Nanobody substitutions at the surface of ribosomal protein uL29

The target is uL29, a small protein of the bacterial large ribosomal subunit. The site is a mostly helical surface rich in charged and polar side chains.

Target sequence: MKMIEIRERTDEELRTLESQLQEDLYRMRVQKATNQLENTATLKTLKRDLARVKTIQAAREKGVEESRKATR

Starting nanobody: QVQLVESGGGLVQAGGSLRLSCAASGFTSSIGLLAWYRQAPGKEREWVAAIAATIGITRYADSVKGRFTISRDNAKNTVYLQMNSLKPEDTAVYYCNVLAYDSSGDLRSYWGQGTQVTVSA

A model of the two together, with the target as the first chain:
């Protein structure tokens, strides 16, 4: 996922996306532990995107990047 | 081809209700986030509500909390916005937005054409 798509999201959208990605990662970790995971590239993609979401959230908390509310 | 088609807009008196629908088709990979945005004349497009595609967690802009409800039909790629206690300030074109992975594994943003909601005093 490109950072620009994540940077355009409101703080509330980022929280919602974070929750979805965390759940998706949990499900894939269970699939891996039970030998049901066929595509490990998807796991890497989800980890990358969650890290990007958290990076933007942290930057907004520190004031390095402007928070986005109900606009744009 | 990805298509998002909004419906359910119209003219309603203040205090009334409308239910918007967004039918999503053509997605070949998982959806991450579904949202509603709106744009009033002369204003920037603003976020209204979002729902996490699988877990169903919902969030709302402060201006619509307690009045609007976003939901998703688990059997369909359809997202709804139930709008209650409508105010003239809610007058806008409402847009459906989907964040979904494309075939390359990149998260992409997709938009519908919009549906007009007009709330008369």
């Amino acid at each position: 996922m490109k950072m620009i798509e994540i940077r355009e999201r409101t703080d509330e959208e980022l929280r919602t996306l974070e929750s979805q990605l965390q759940e998706d990662l949990y499900r894939m970790r269970v699939q891996k532990a039970t030998n049901q995971l066929e595509n490990t590239a998807t796991l890497k993609t989800l980890k990358r995107d969650l890290a990007r979401v958290k990076t933007i959230q942290a930057a907004r908390e520190k004031g390095v990047e402007e928070s986005r509310k109900a606009t744009r | 081809q990805v298509q998002l088609v909004e419906s359910g807009g119209g003219l309603v008196q203040a205090g009334g209700s409308l239910r918007l629908s967004c039918a999503a088709s053509g997605f070949t990979s998982s959806i991450g986030l579904l949202a509603w945005y709106r744009q009033a004349p002369g204003k920037e497009r603003e976020w209204v509500a979002a729902i996490a595609a699988t877990i169903g967690i919902t969030r709302y802009a402060d201006s619509v909390k307690g009045r609007f409800t976003i939901s998703r039909d688990n059997a369909k790629n359809t997202v709804y916005l139930q709008m209650n206690s409508l105010k003239p300030e809610d007058t806008a074109v409402y847009y459906c937005n989907v964040l979904a992975y494309d075939s390359s594994g990149d998260l992409r943003s997709y938009w519908g054409q919009g549906t007009q909601v007009t709330v008369s005093a």

Numbering runs sequentially along each chain, without an antibody numbering scheme. All structures and binding outcomes here come from computer prediction, not from experiment.

At the start, the binder's CDR1, CDR2 and framework lie along the target helix that carries Glu12, Glu13, Thr16 and Gln20. CDR3 reaches the target's Met1 and Arg9, and a second helix around Asp49.

The first variant combines T54Y, L107V and S109G, and computed binding falls sharply. Originally, binder Thr54 hydrogen-bonds to target Gln20, Leu107 rests against target Met1, and Ser109 hydrogen-bonds to target Arg9. The variant has no reliable pose, so the cause cannot be traced. The starting design is kept.

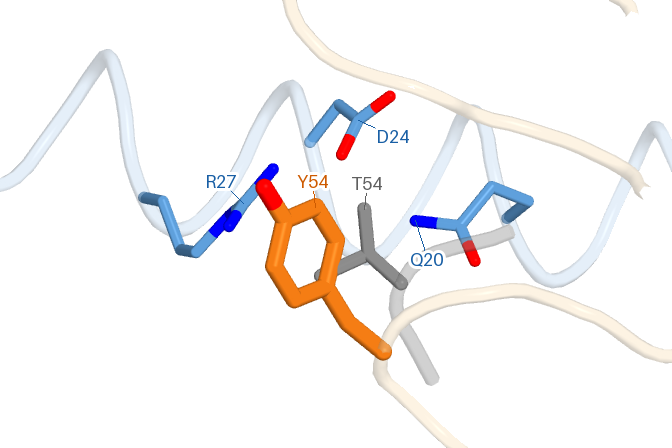
T54Y near target Gln20, Asp24 and Arg27, with the old side chain gray, the new one orange and target residues blue. Dashes in these pictures mark polar contacts in a single prediction; only those that persist from model to model count as bonds in the text.

With L33I, A50P and L99Y, computed binding drops far below the start. Binder Leu33 and Ala50 normally face target Glu13 and Thr16, while Leu99 meets target Arg9 and Leu17. Proline could distort the strand leading into CDR2, but no dependable complex emerges to show this.

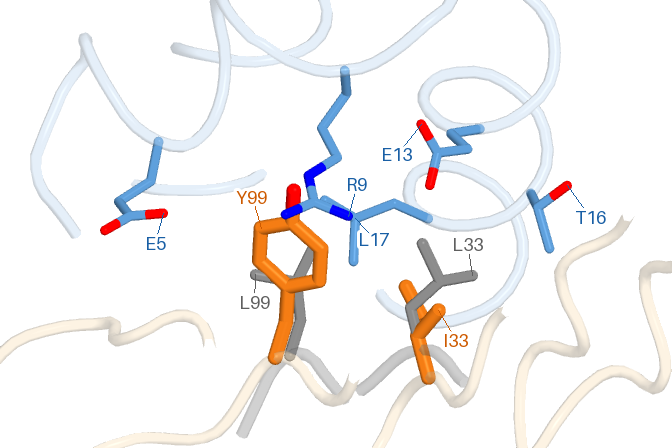
L33I and L99Y, overlaid on the earlier pose, near target Arg9, Glu13, Thr16 and Leu17.

A52N, N97W and G105Q together also lower computed binding greatly. They enlarge binder residues that touch target Gln20, Arg9 and Arg48, respectively. Crowding is plausible, though the placement is too uncertain to tell.

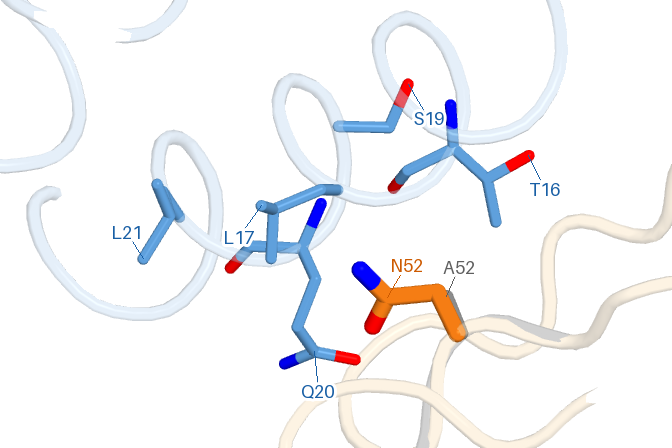
A52N, overlaid on the earlier pose, near target Thr16, Leu17 and Gln20.

Next come S29G, T54S and I55Q, and computed binding goes up. In CDR2, Ser54 keeps threonine's hydrogen bonds to target Gln20. Gln55 preserves isoleucine's contacts, including those with target Ser19 and Glu23, and adds packing against Gln20. Binder position 29 has no steady contact either way. The added packing may help, though no substitution is isolated. All three carry forward into the best design so far.

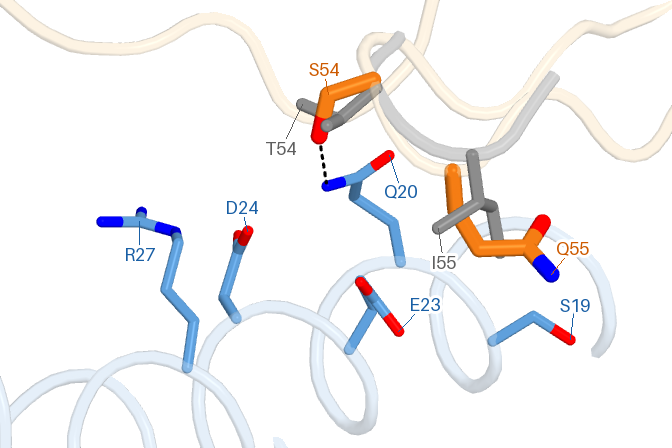
I55Q and T54S beside target Ser19, Gln20 and Glu23.

A steep fall in computed binding follows A52S, N97P and Y101N. In CDR3, Asn97 had hydrogen-bonded to target Arg9, and Tyr101 had lain against target Thr45, Leu46 and Asp49. Proline cannot offer that bond and asparagine lacks the ring, but without a trustworthy pose these remain possible reasons. The variant is dropped.

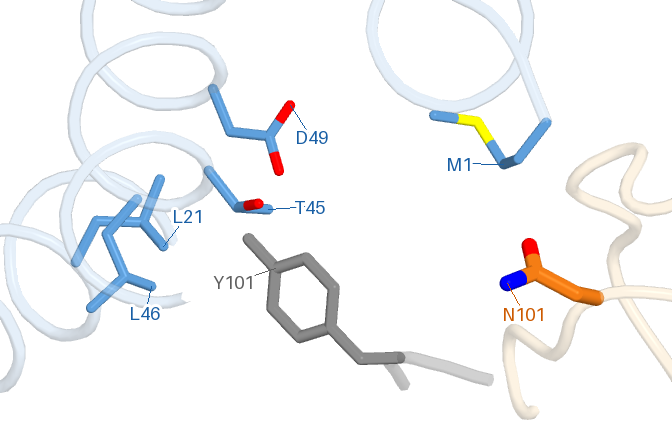
Y101N, overlaid on the earlier pose, near target Thr45, Leu46 and Asp49.

G32R alone raises computed binding. Glycine at this CDR1 position only grazes target Leu17 and Gln20. Arginine packs along Gln20 and forms a salt bridge with target Asp24, so its length and positive charge probably explain the gain. Elsewhere, binder Gln55 adds a backbone hydrogen bond to target Glu23, and Tyr101 loses its packing on target Leu46. Arg32 joins the best design so far.

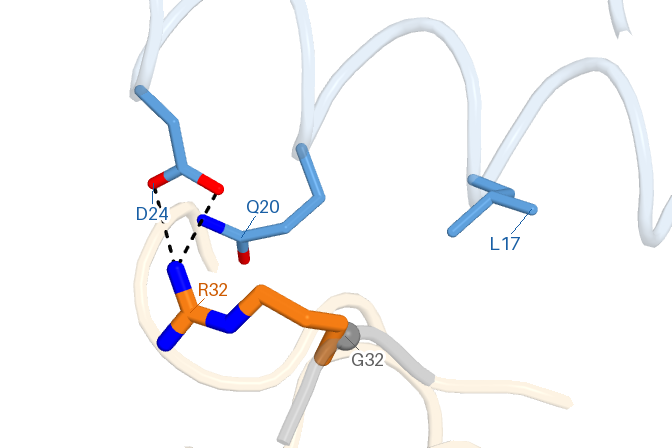
G32R with target Leu17, Gln20 and Asp24.

S54E leaves computed binding about level. Glutamate keeps the backbone hydrogen bond to target Gln20 and gains a salt bridge with target Arg27. However, it gives up serine's side-chain bond to Gln20 and sits near the negative Asp24, while binder Gln55 loses its bond to target Glu23. These effects seem to cancel, and Ser54 stays.

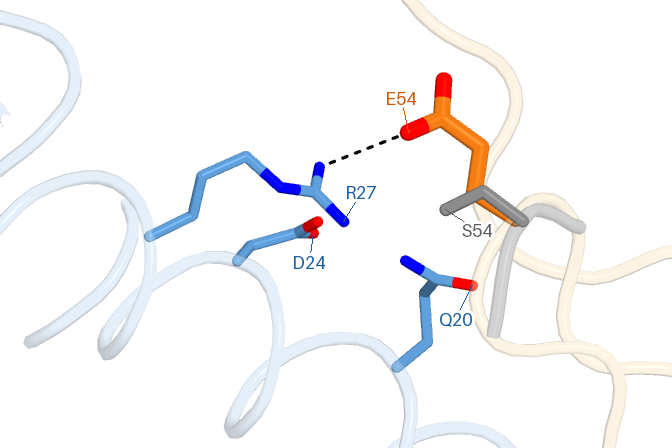
S54E among target Gln20, Asp24 and Arg27.

Under A53Q, computed binding goes down a long way. Binder position 53 retains its backbone hydrogen bond to target Gln20, but nearby Gln55 loses its packing and backbone bond there, gaining a hydrogen bond to target Glu23. The larger side chain may unsettle the CDR2 turn. Alanine is retained.

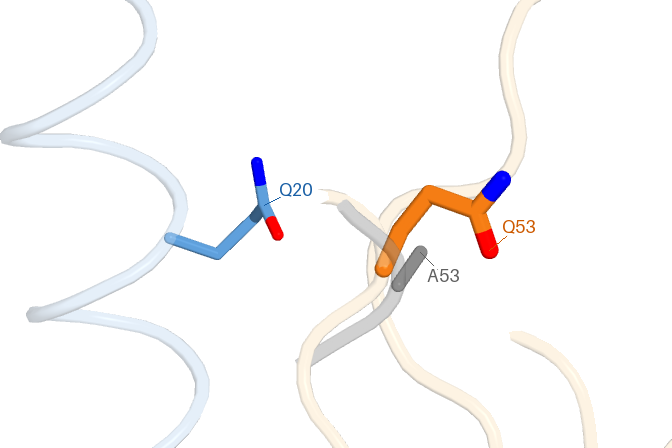
A53Q next to target Gln20.

The variant with R59K, L99Q and R108K shows much weaker computed binding. Binder Lys59 keeps the salt bridge with target Glu12 but loses arginine's hydrogen bonds to target Thr16 and the Arg15 backbone. Gln99 still touches target Met1 but no longer Arg9 or Leu17, and position 108 loses a faint contact with target Glu5. New framework contacts with target Arg9 and Ala70 apparently do not compensate, and the set is discarded.

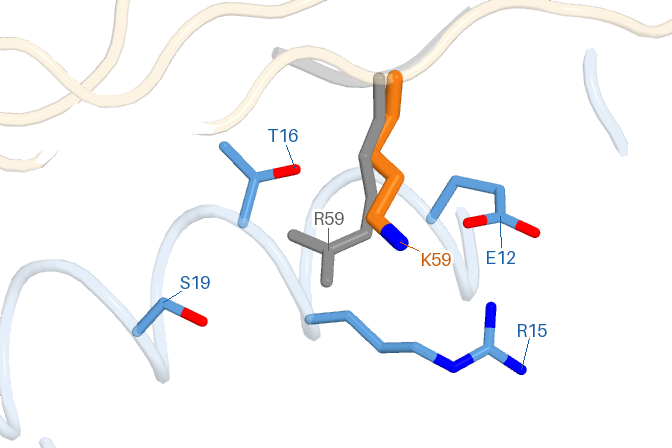
R59K beside target Glu12, Arg15 and Thr16.

Combining S54E, Q55I and T58A lifts computed binding. Binder Glu54 again pairs with target Arg27. Ile55 packs against target Ser19, Gln20 and Glu23 as glutamine did, without the backbone bond to Glu23. Binder position 58 has no steady contact before or after. Since S54E alone was neutral, the gain presumably involves Q55I, T58A or the combination, though the contacts do not explain it. This becomes the best design so far.

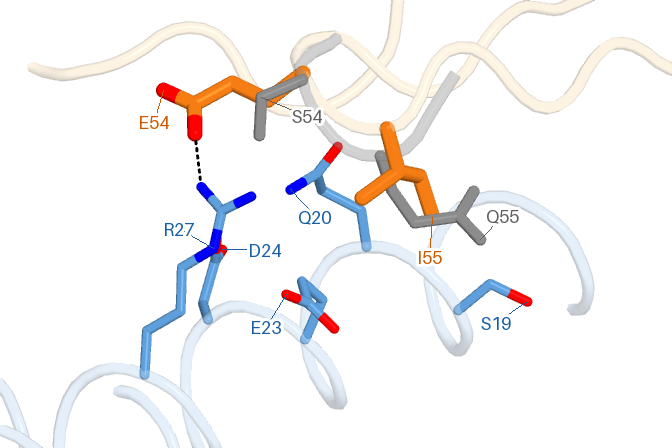
Q55I and S54E facing target Ser19, Gln20, Glu23 and Arg27.

I31K makes little difference to computed binding. Neither side chain at this CDR1 position holds a contact with the target, which may explain the tolerance. A backbone hydrogen bond appears between binder Gly105 and target Arg48, but Ile31 is kept.

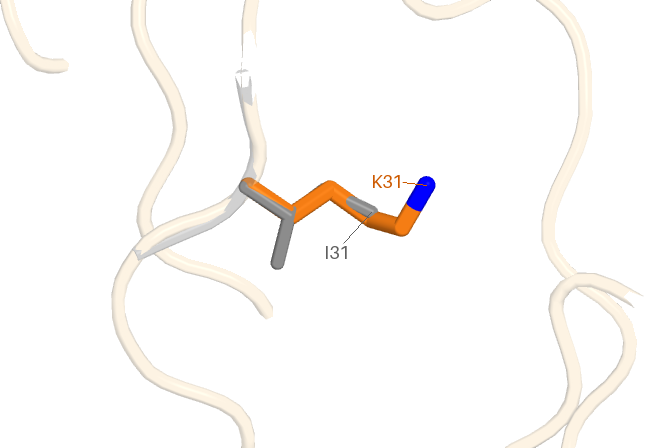
I31K, with no target residue close enough to draw.

Computed binding sinks considerably with E54D, R59M and S109Q. The shorter binder Asp54 hardly reaches target Arg27 and loses the backbone bond to Gln20. Met59 packs against target Glu12 and Thr16 but cannot make arginine's salt bridge or hydrogen bond. Gln109 keeps the bond to target Arg9 and adds contacts with Glu5 and Glu8. The lost charge pairs are likely contributors, and none of these substitutions is kept.

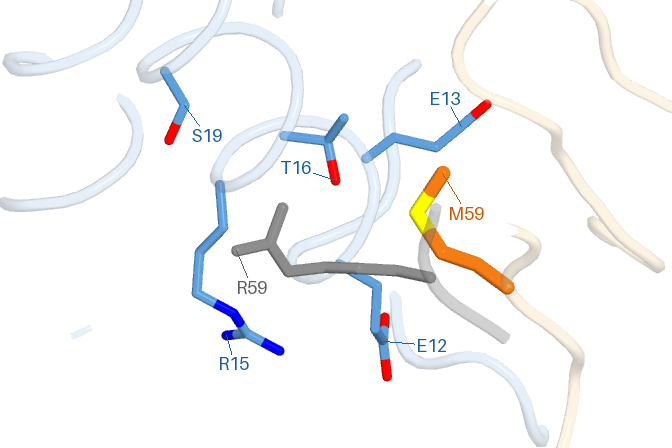
R59M near target Glu12, Arg15 and Thr16.

L33W, E54Y and Y101K bring a large decrease in computed binding. Tryptophan adds bulk where binder Leu33 fits against target Glu13, Thr16 and Leu17. The other substitutions remove the side chains that bond to target Arg27 and Asp49. No credible pose is available to separate these effects.

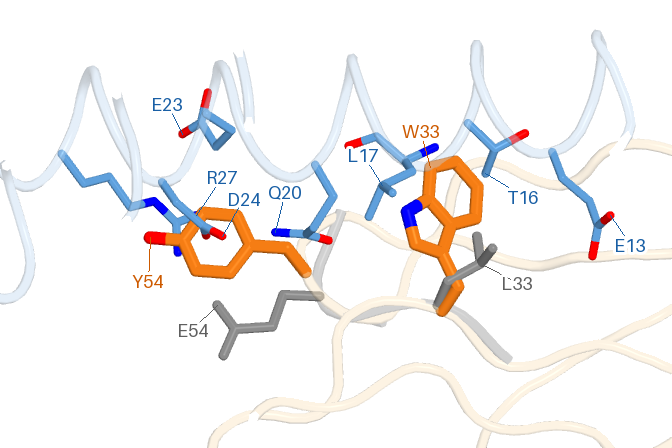
L33W and E54Y, overlaid on the earlier pose, near target Glu13, Thr16, Gln20 and Arg27.

For I55Y, L99F and R108P, computed binding is again far lower. Binder Tyr55 reaches target Asp24 and Arg27 but gives up the contact with Ser19 and the backbone bond to Gln20. Phe99 packs against target Met1, Glu5 and Arg9, where leucine had only light contacts. Pro108 leaves target Glu5 and may constrain CDR3, and Tyr101 slips off target Thr45. The new contacts do not rescue the set, so it is dropped.

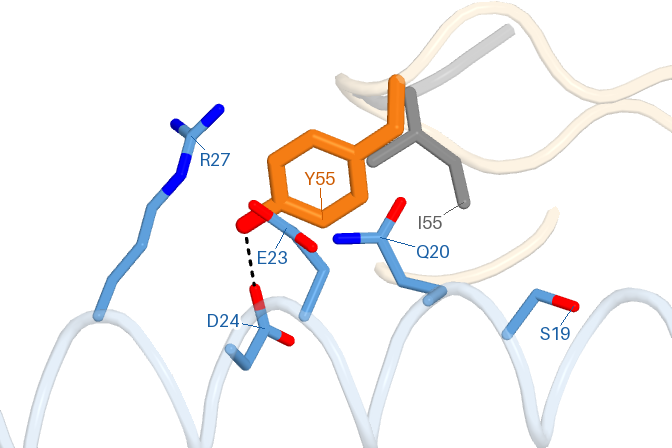
I55Y alongside target Ser19, Gln20, Glu23, Asp24 and Arg27.

I51D reduces computed binding. Both side chains merely brush target Thr16, so the contacts do not account for this. Isoleucine here usually packs into the nanobody itself, and a charge may weaken the support beneath CDR2. Ile51 stays.

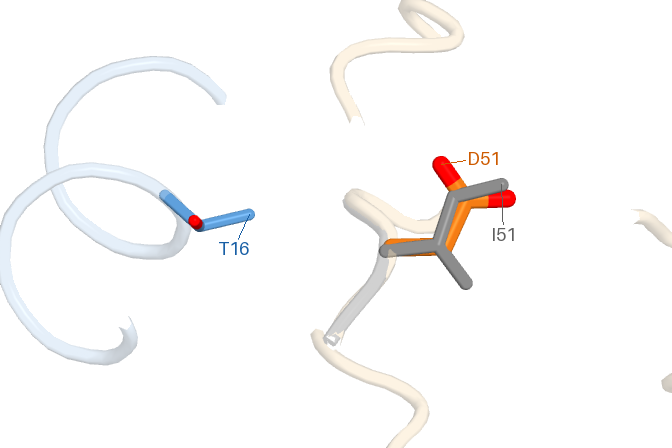
I51D near target Thr16.

With A53Y, Y101S and S109K, computed binding goes down heavily. Binder Tyr53 keeps the backbone bond to target Gln20, but Arg32 no longer packs there. Ser101 loses tyrosine's hold on target Thr45 and Asp49. Lys109 trades the bond to target Arg9 for a salt bridge with Glu8. Binder Asp106 also pairs with target Arg48, yet these gains seem unable to replace what is lost. The variant is set aside.

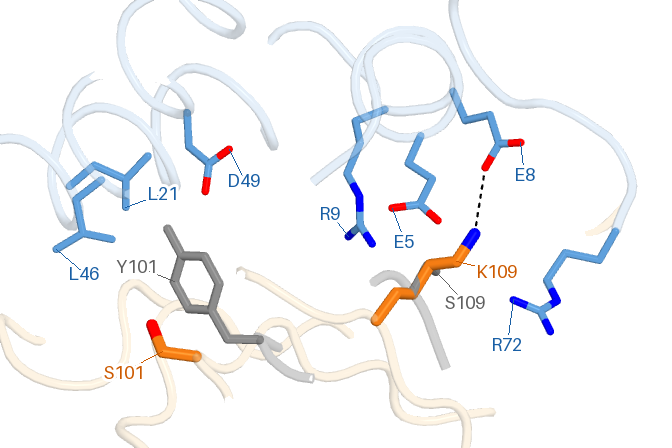
Y101S and S109K near target Glu8, Arg9, Leu46 and Asp49.

R32K, L107V and S109V weaken computed binding. Binder Lys32 preserves the salt bridge with target Asp24 but packs against Leu21 instead of Gln20 and Asp24. Val107 still meets target Met1, while Val109 touches target Glu5 and cannot hydrogen-bond to Arg9. Either the shifted packing or the missing bond could matter, and the best design so far is unchanged.

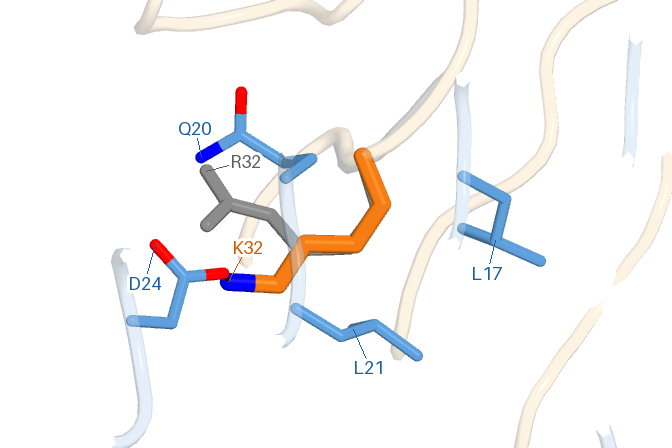
R32K with target Gln20, Leu21 and Asp24.

A major loss of computed binding accompanies R59P, Y101R and S109D. These replace the binder side chains that bond to target Glu12 and Thr16, to Asp49, and to Arg9. Arginine and aspartate might seem good partners for Asp49 and Arg9, but the variant yields no convincing pose.

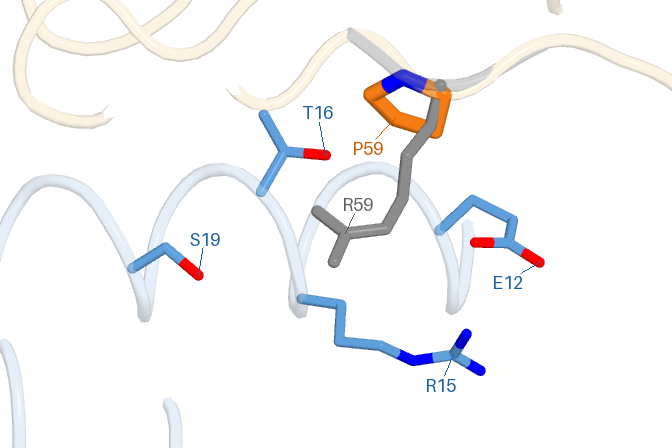
R59P, overlaid on the earlier pose, near target Glu12, Arg15 and Thr16.

A53T lowers computed binding, though less than A53Q did. The binder's backbone bond to target Gln20 survives, so the contacts give no clear reason. Together with the glutamine and tyrosine variants, it suggests that this turn prefers a small side chain.

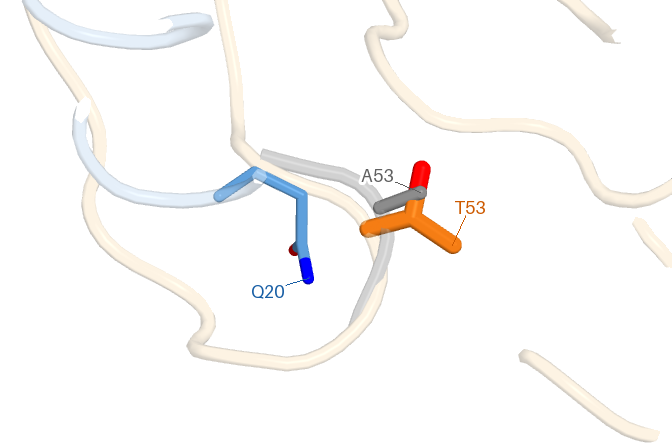
A53T beside target Gln20.

The best design overall is the one made with S54E, Q55I and T58A. Its net differences from the start are S29G, G32R, T54E and T58A. Its computed binding is much stronger than the start's, although the predicted interface is only moderately certain.

Final nanobody: QVQLVESGGGLVQAGGSLRLSCAASGFTGSIRLLAWYRQAPGKEREWVAAIAAEIGIARYADSVKGRFTISRDNAKNTVYLQMNSLKPEDTAVYYCNVLAYDSSGDLRSYWGQGTQVTVSA

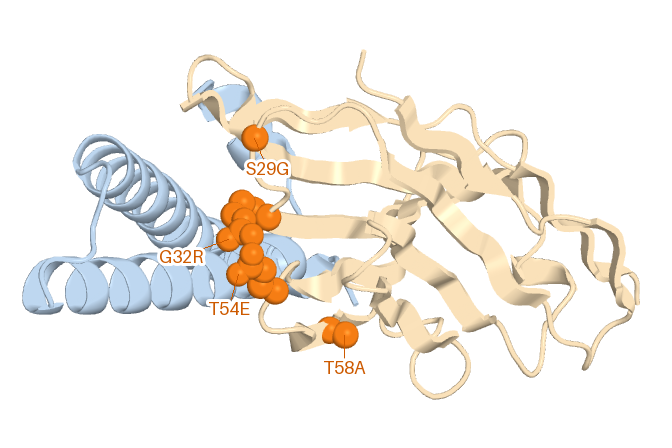
The final complex, with the target pale blue, the binder pale orange and side chains that differ from the start as orange spheres.

The predictions favor a binder that surrounds target Gln20, using backbone hydrogen bonds from positions 53 to 55 and packing from Ala52, Ile55 and Arg32. The clearest single gain is arginine at binder position 32, paired with target Asp24. Position 54 accepts serine or glutamate, and position 55 isoleucine or glutamine.

Further along the helix, the favored design keeps binder Arg59 against target Glu12 and Thr16, with Leu33, Tyr37 and Trp47 around target Glu13. In CDR3, it keeps the Tyr101 ring at target Thr45 and Asp49, polar Asn97 and Ser109 at target Arg9, and Leu107 at target Met1. Support for these choices is less direct, because they were changed only in groups or not at all.

The predictions argue against enlarging binder Ala53 or putting aspartate at position 51. They also suggest caution with prolines, with new aromatic bulk at the interface, and with salt bridges gained at the expense of existing hydrogen bonds and packing.